# A helical minibinder against PTS sugar transporter subunit IIA

Target, PTS sugar transporter subunit IIA: MLNDWLNADHIQLCDQVTDWQEAVTLSAQPLLQRGVITADYLTAIFQQHQALGPYYVLAPGIAMPHARPEEGAKALGLSLLKINQGVHFQSEDNDPVFVVVMLSAPDSSSHIDMISQLACSAAGDFA

Starting binder, 64 residues: MTEKERIKKEILESMKEGGPAFMKVIEKYSKEALFEALTELFKEAKSEKAKAAVAILMFIVSQQ

A model of the two together, with the target as the first chain:
Amino acid sequence: MLNDWLNADHIQLCDQVTDWQEAVTLSAQPLLQRGVITADYLTAIFQQHQALGPYYVLAPGIAMPHARPEEGAKALGLSLLKINQGVHFQSEDNDPVFVVVMLSAPDSSSHIDMISQLACSAAGDFA
Amino acid sequence: MTEKERIKKEILESMKEGGPAFMKVIEKYSKEALFEALTELFKEAKSEKAKAAVAILMFIVSQQ
Repeated sequence: MLNDWLNADHIQLCDQVTDWQEAVTLSAQPLLQRGVITADYLTAIFQQHQALGPYYVLAPGIAMPHARPEEGAKALGLSLLKINQGVHFQSEDNDPVFVVVMLSAPDSSSHIDMISQLACSAAGDFA
Repeated sequence: MTEKERIKKEILESMKEGGPAFMKVIEKYSKEALFEALTELFKEAKSEKAKAAVAILMFIVSQQ
């Protein structure tokens, strides 16, 4: 059931954040508090960003921070942080970022199950 | 119909059918074309749940 991994506690709205590190940290909080990810997962994201740049900002306005599952993804989970004023993640083509989606998936088959459940509930929510 | 509009339609239809259908859409189009279509769907999404669904699809595409 999708209710446990995507509920009101996992959707956060804020007007602004100081920097990309705060944005990632805030997006991680619901998942950390519920044990969906570990602190190591968050550390791994920071380390990879510092080493490789903002590799997870793949589309305009959208950051999808992630690390390898073995680095701390304990359960299937999702959080969404919306930042009304946006924040720069140092992406040449995709800044500023207005939505940070943190995904935790212990295995790839969990993504397919998640999509199936979301498709039924979200299919009518498009223009 | 542009390729982008075709891809958007196929993505939406695949969401109604589930993940195996979406994987077939991934196989048909380039990552760049998929991201363009998904970015527009993200902007057009009417709810935070729909936005989250599109973000998950983007993540899956990024892992291929």

The site was largely hydrophobic. The binder's fourth helix lay against target strands bearing Leu78, Val101 and Leu103, and against a target helix bearing His111, Ile115 and Leu118. Nearby, several binder side chains gathered around Phe126 in the target's tail. All structures and binding effects described here were predicted by computation, and none was measured. Each variant was compared with the reference, meaning the best design up to that point.

## Helix 4 and the target's strands

With tryptophan in place of Ala52, the predicted verdict was weaker binding. This helix 4 alanine had only grazed the target's Leu6, Leu78 and Leu80, and the mutant could not be placed reliably. The space there was probably too small for an indole.

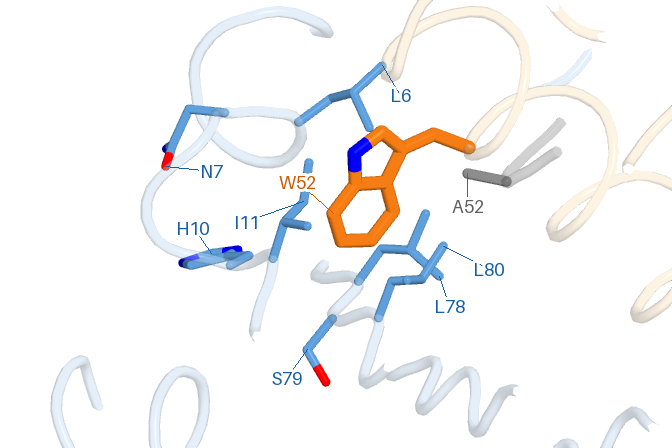
Tryptophan (orange) in place of Ala52 (gray), with target residues including Leu6, Leu78 and Leu80 in blue. Throughout, dashed lines are the polar contacts of just the one model drawn; the description keeps to bonds found in a majority of the models.

A variant with leucine in place of Phe42, lysine in place of Ala50 and tryptophan in place of Ala53 was expected to bind less avidly than the reference. Phe42, on helix 3, had rested on the target's Ile62 and Val99, while the alanines met its Phe126 and Leu118, respectively. No convincing complex emerged, and any of the three mutations could have disturbed this nonpolar packing.

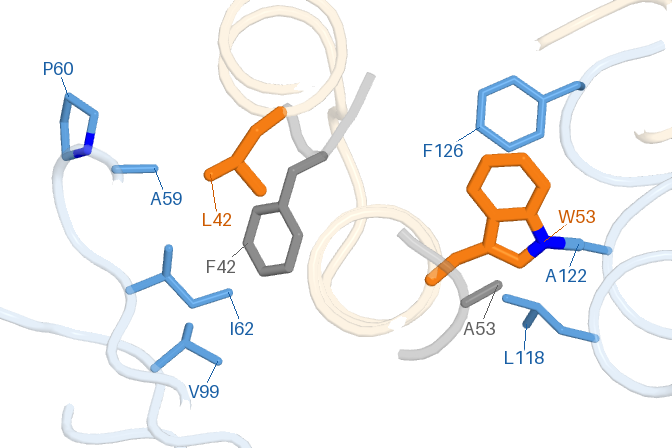
Tryptophan in place of Ala53 and leucine in place of Phe42, near the target's Ile62, Val99, Leu118 and Phe126.

Next came arginine in place of Ile56, which hurt predicted binding. The isoleucine had sat among the target's Trp5, Leu78, Met114 and Leu118. The mutant had no dependable binding mode, plausibly because a charge is costly to bury in such greasy surroundings.

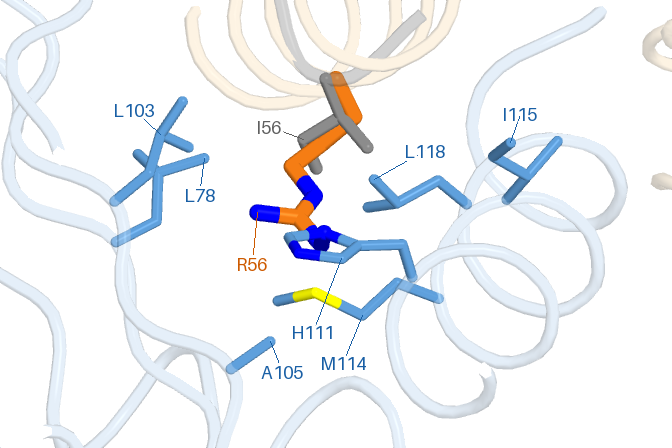
Arginine in place of Ile56, with the target's Leu78, Met114, Ile115 and Leu118.

When aspartate was introduced in place of Glu48, the computed result was a large improvement. Glutamate had leaned on the target's Ile11; aspartate kept that contact, added the target's Leu80 and formed a salt bridge with its Lys82. The shorter side chain apparently positioned the charge better. Binder Lys46 lost a hydrogen bond to the target's Phe126 backbone, and binder Ile56 left target Leu118, but this variant became the reference.

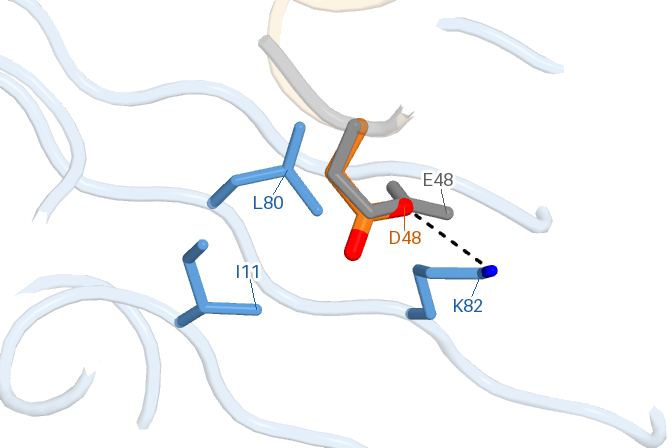
Aspartate in place of Glu48, beside the target's Ile11, Leu80 and Lys82.

## Helices 3 and 4 across the hydrophobic face

The mutant with leucine in place of Phe35 was predicted to bind less well than the reference. The helix 3 ring had lain against the target's Leu58, whereas leucine found no lasting partner, perhaps for lack of reach. A new contact between binder Met23 and target Ile112 did not compensate.

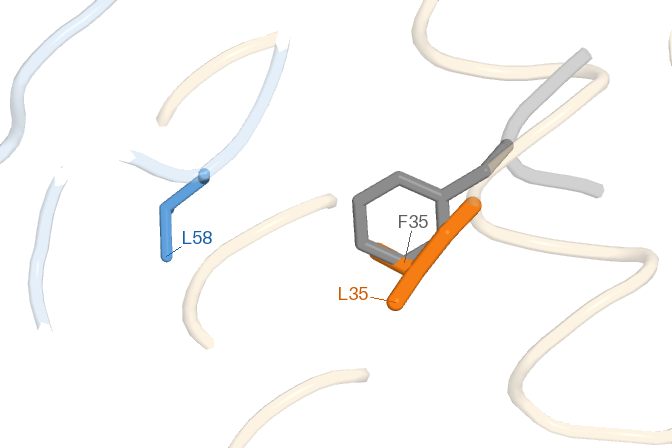
Leucine in place of Phe35, with the target's Leu58.

Methionine in place of Leu12, tyrosine in place of Phe42 and tyrosine in place of Ile60 together hurt modelled binding badly. Leu12 had touched the target's Phe126, Phe42 its Ile62 and Val99, and Ile60 its Ile115. With separate patches altered and no trustworthy structure, the damage could not be assigned.

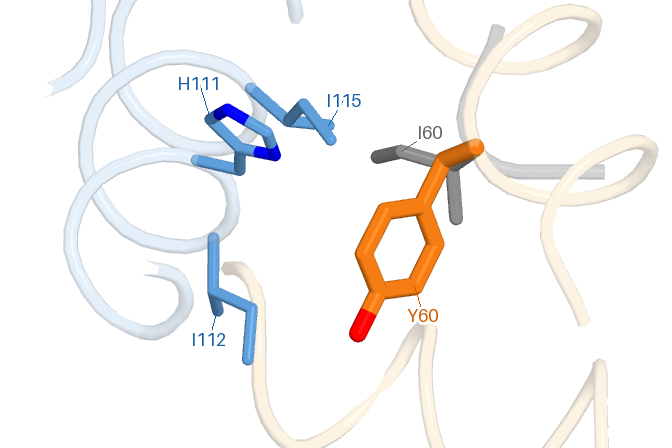
Tyrosine in place of Ile60, near the target's His111, Ile112 and Ile115.

With methionine in place of Phe42 and arginine in place of Lys46, the prediction was severe impairment. Methionine held the target's Ile62 but lost its Val99, and binder Ile56 slipped off target Ile115. Arginine, in the loop before helix 4, kept lysine's contacts with the tail and added hydrogen bonds to the backbone of the target's Gly124 and Phe126. That made the missing ring the likelier cause, though it was not tested alone.

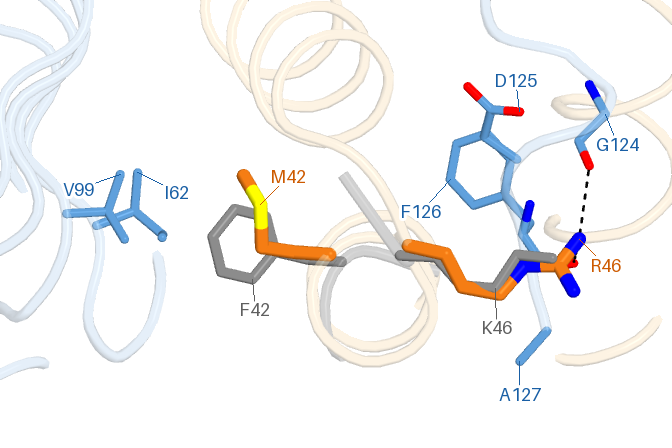
Arginine in place of Lys46 and methionine in place of Phe42, with the target's Ile62, Val99 and Gly124 through Ala127.

The variant with phenylalanine in place of Ala55 was expected to bind far less avidly. The alanine's methyl group had fitted against the target's Met64 and Val101, and the mutant gave no credible complex. A ring there probably kept helix 4 from seating.

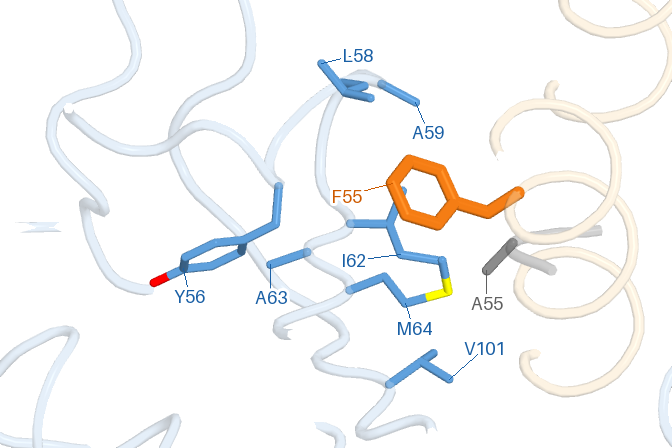
Phenylalanine in place of Ala55, with the target's Ile62, Met64 and Val101.

Then there was methionine in place of Phe35, which helped predicted binding. Like phenylalanine, and unlike leucine, it reached the target's Leu58. The unchanged partner left the gain unexplained, although a long, flexible chain may have fitted more comfortably. Met35 was carried forward.

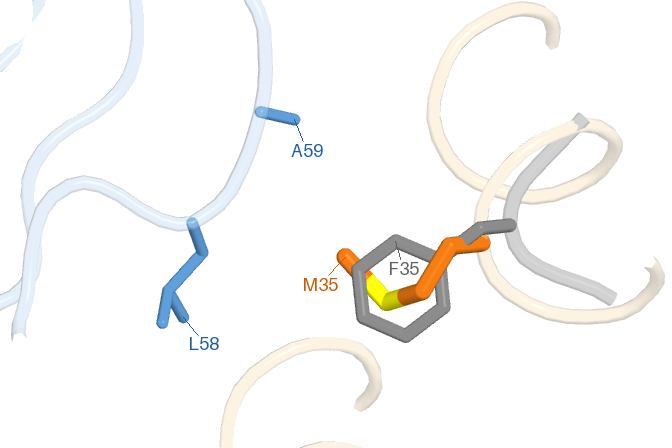
Methionine in place of Phe35, beside the target's Leu58 and Ala59.

When methionine went in place of both Lys51 and Leu57, the computed verdict was improvement. Lys51 had brushed the target's Leu80, and Met51 also skimmed its Lys82 and Val99; position 57 stayed on the target's Ile115. Elsewhere, binder Met15 gained the target's Ala122 and Ala123, and binder Phe59 its His111, suggesting a snugger fit overall. Both mutations entered the reference, their contributions unseparated.

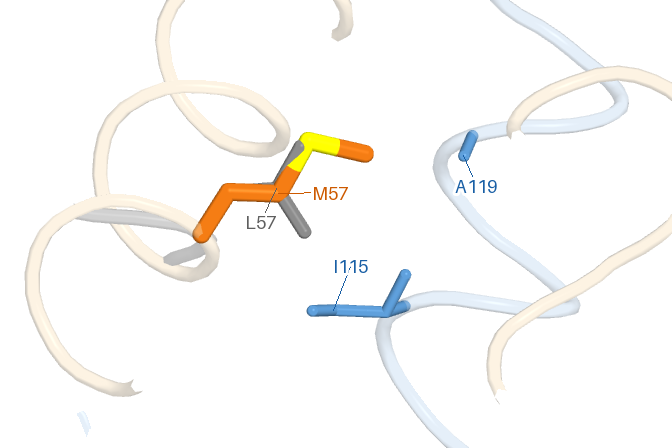
Methionine in place of Leu57, with the target's Ile115 and Ala119.

## The target's helix and tail

A mutant with phenylalanine in place of Val54 and asparagine in place of Ile60 was predicted to bind more weakly. Position 54 still met the target's Phe126, but asparagine traded isoleucine's packing against the target's His111 and Ile115 for glancing contact with its His111 and Ile112. Binder Thr39 picked up target Ala59, while binder Met15 lost the target's Ala122, Ala123 and a backbone hydrogen bond to its Cys120. Either crowding at 54 or polarity at 60 could have been responsible.

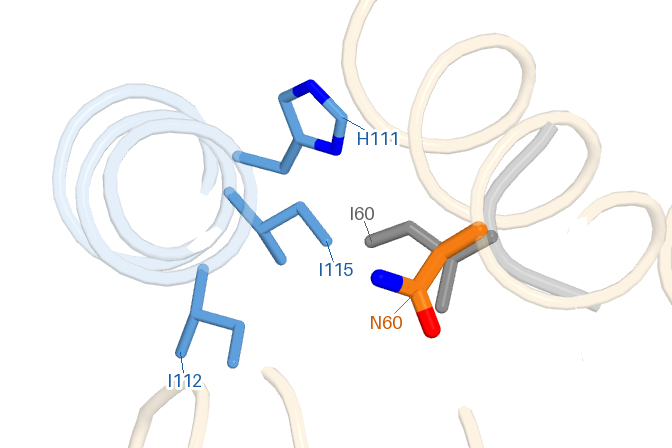
Asparagine in place of Ile60, with the target's His111, Ile112 and Ile115.

Isoleucine in place of Lys16 left modelled binding about where it was. This helix 1 lysine had scarcely reached the target's Ala123, and isoleucine only skirted that residue and the target's Cys120. The position seemed too peripheral to matter much, and lysine stayed.

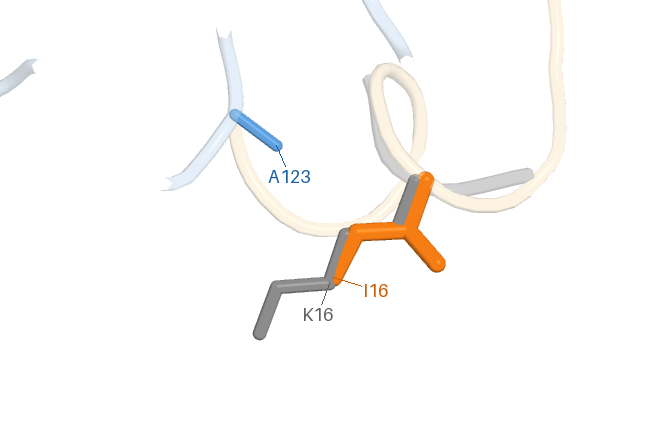
Isoleucine in place of Lys16, near the target's Ala123.

With arginine in place of Lys16, lysine in place of Met51 and tyrosine in place of Ile60, predicted binding was impaired. Arginine remained marginal, near the target's Cys120 and Ala123, and the restored lysine gave up light contacts with its Lys82 and Val99. Tyrosine kept the target's Ile115 but lost its His111. The contacts thus pointed toward positions 51 and 60 without distinguishing them.

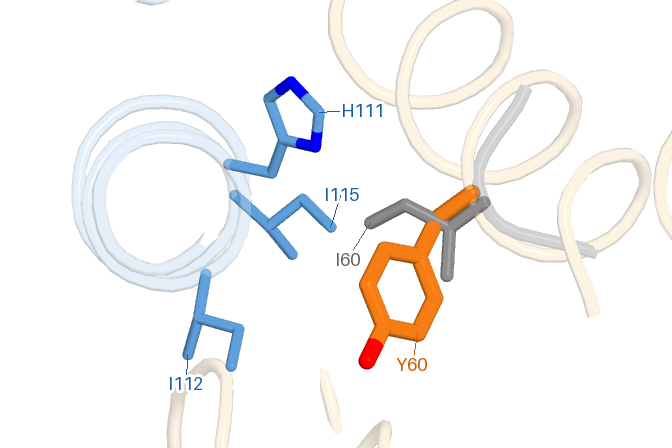
Tyrosine in place of Ile60, alongside the target's His111, Ile112 and Ile115.

The variant with only methionine in place of Leu12 was expected to bind much as the reference did. Either side chain covered the target's Phe126, although binder Phe59 lost target His111, and the mutation was not kept. In hindsight, the tyrosines looked the likelier trouble in the earlier variant containing Met12.

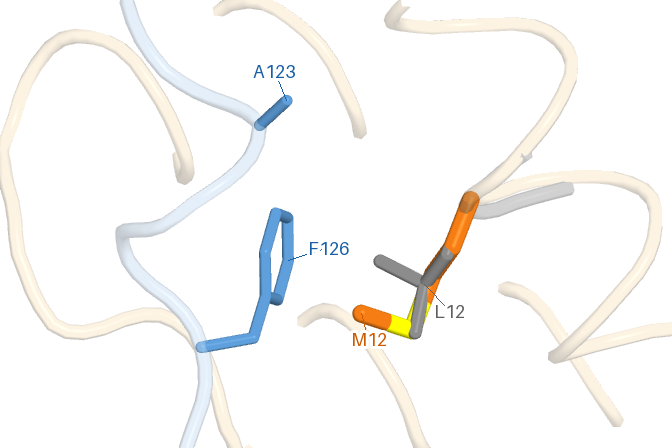
Methionine in place of Leu12, with the target's Ala123 and Phe126.

As for tryptophan in place of Ile60, it made no appreciable difference to predicted binding. The indole retained the target's His111 and Ile115, added its Ile112 and formed a hydrogen bond to the histidine. This end of helix 4 seemed to have room, but the added contacts brought no evident benefit, and isoleucine remained.

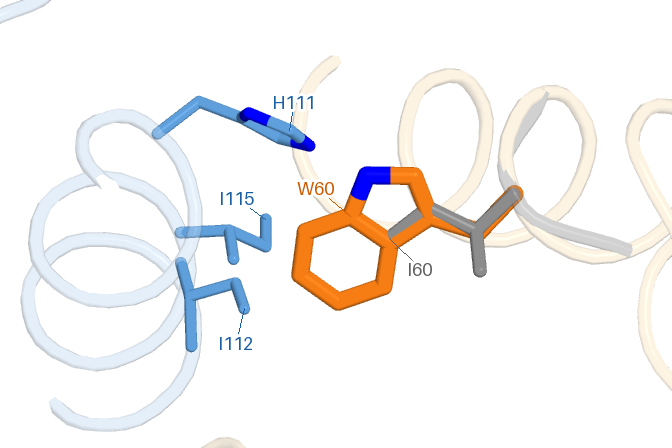
Tryptophan in place of Ile60, with the target's His111, Ile112 and Ile115.

When asparagine was put in place of Gly18 and histidine in place of Ala50, computed binding fell sharply. Loop position 18 still hardly met the target's Ser116, and position 50 still lay on its Phe126. Binder Ala52 gained target Leu78, but binder Met15 lost the target's Ala119, Ala123 and the backbone bond to its Cys120. Either a less pliable loop or extra bulk beside the tail might have displaced helix 1.

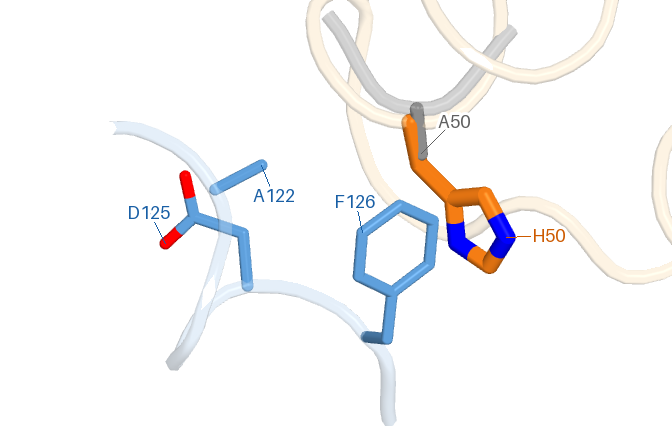
Histidine in place of Ala50, near the target's Ala122, Asp125 and Phe126.

## The start and middle of helix 4

The mutant with asparagine in place of Asp48 and serine in place of Ala52 was predicted to bind less avidly. Asparagine preserved packing against the target's Ile11 and Leu80, but the salt bridge to its Lys82 became a hydrogen bond. Serine pressed on the target's Leu78, which alanine had only grazed. Binder Ser62 gained target Leu58, while binder Met58 lost target Ala59. The result was consistent with a role for the charge at 48, though a hydroxyl among leucines could also have been costly.

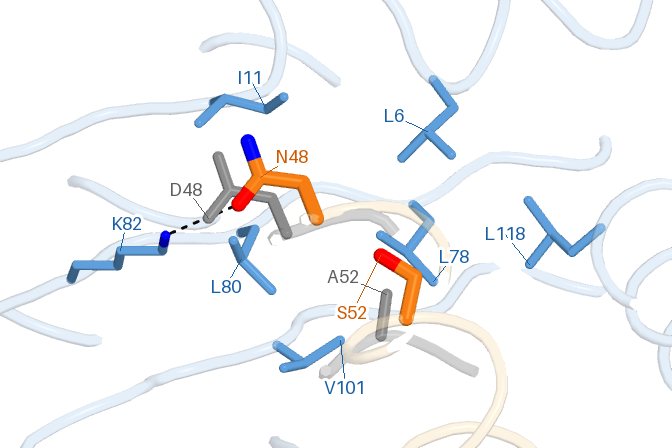
Asparagine in place of Asp48 and serine in place of Ala52, with the target's Ile11, Leu78, Leu80 and Lys82.

Arginine in place of Lys16, isoleucine in place of Lys49 and methionine in place of Ile56 together helped predicted binding. Arginine, like lysine, merely brushed the target's Ala123. Position 49 gave up a salt bridge to the target's Asp4, kept its Leu118 and gained its Leu2, Leu6 and Ala122. Position 56 exchanged the target's Leu78 and Met114 for its Met64, Leu103, His111 and Leu118, retaining its Ile115. Broader hydrophobic packing probably outweighed the lost salt bridge and the loss of binder Met15's backbone bond to target Cys120, though no mutation was isolated. All three were kept.

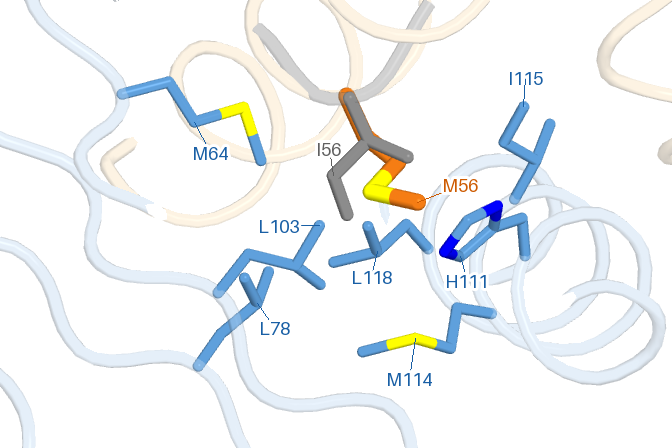
Methionine in place of Ile56, among the target's Met64, Leu103, His111, Ile115 and Leu118.

## The interface as a whole

That variant was the best overall, with a confidently modelled interface and far better predicted binding than the start. It carried Arg16, Met35, Asp48, Ile49, Met51, Met56 and Met57.

Final binder: MTEKERIKKEILESMREGGPAFMKVIEKYSKEALMEALTELFKEAKSDIAMAAVAMMMFIVSQQ

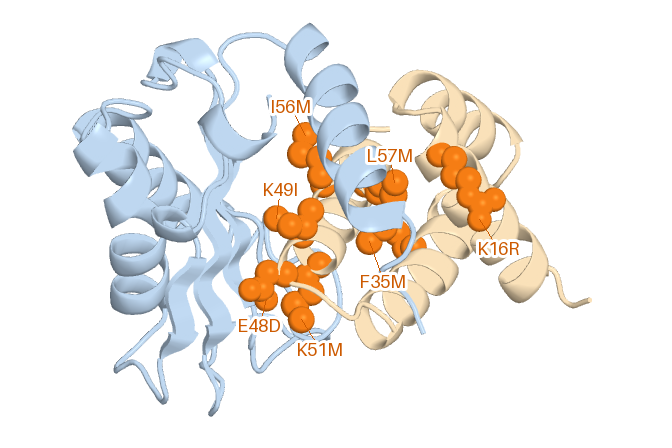
The final complex, with the target in pale blue, the binder in pale orange and side chains that differ from the start as orange spheres.

The predictions favored a mostly nonpolar helix 4 with a short acidic side chain at 48, paired with the target's Lys82. They favored methionine at 35 against the target's Leu58 and, as parts of combined changes, isoleucine at 49 and methionines at 51, 56 and 57. The binder's Leu12, Met15, Leu41, Ala45, Ala50 and Val54 enclosed the target's Phe126, while binder Lys46 and Ser47 hydrogen-bonded to target Asp125. Binder Met58 and Phe59 added packing but were never varied.

The predictions also favored keeping alanine at 52 and 55 and, less certainly, alanine at 50 and 53, glycine at 18 and phenylalanine at 42, which were changed only alongside other positions. Position 60 accepted isoleucine or tryptophan, and position 12 leucine or methionine. The clearest things to avoid were large rings at 52 or 55, leucine at 35, and a positive charge in the hydrophobic pocket around 56.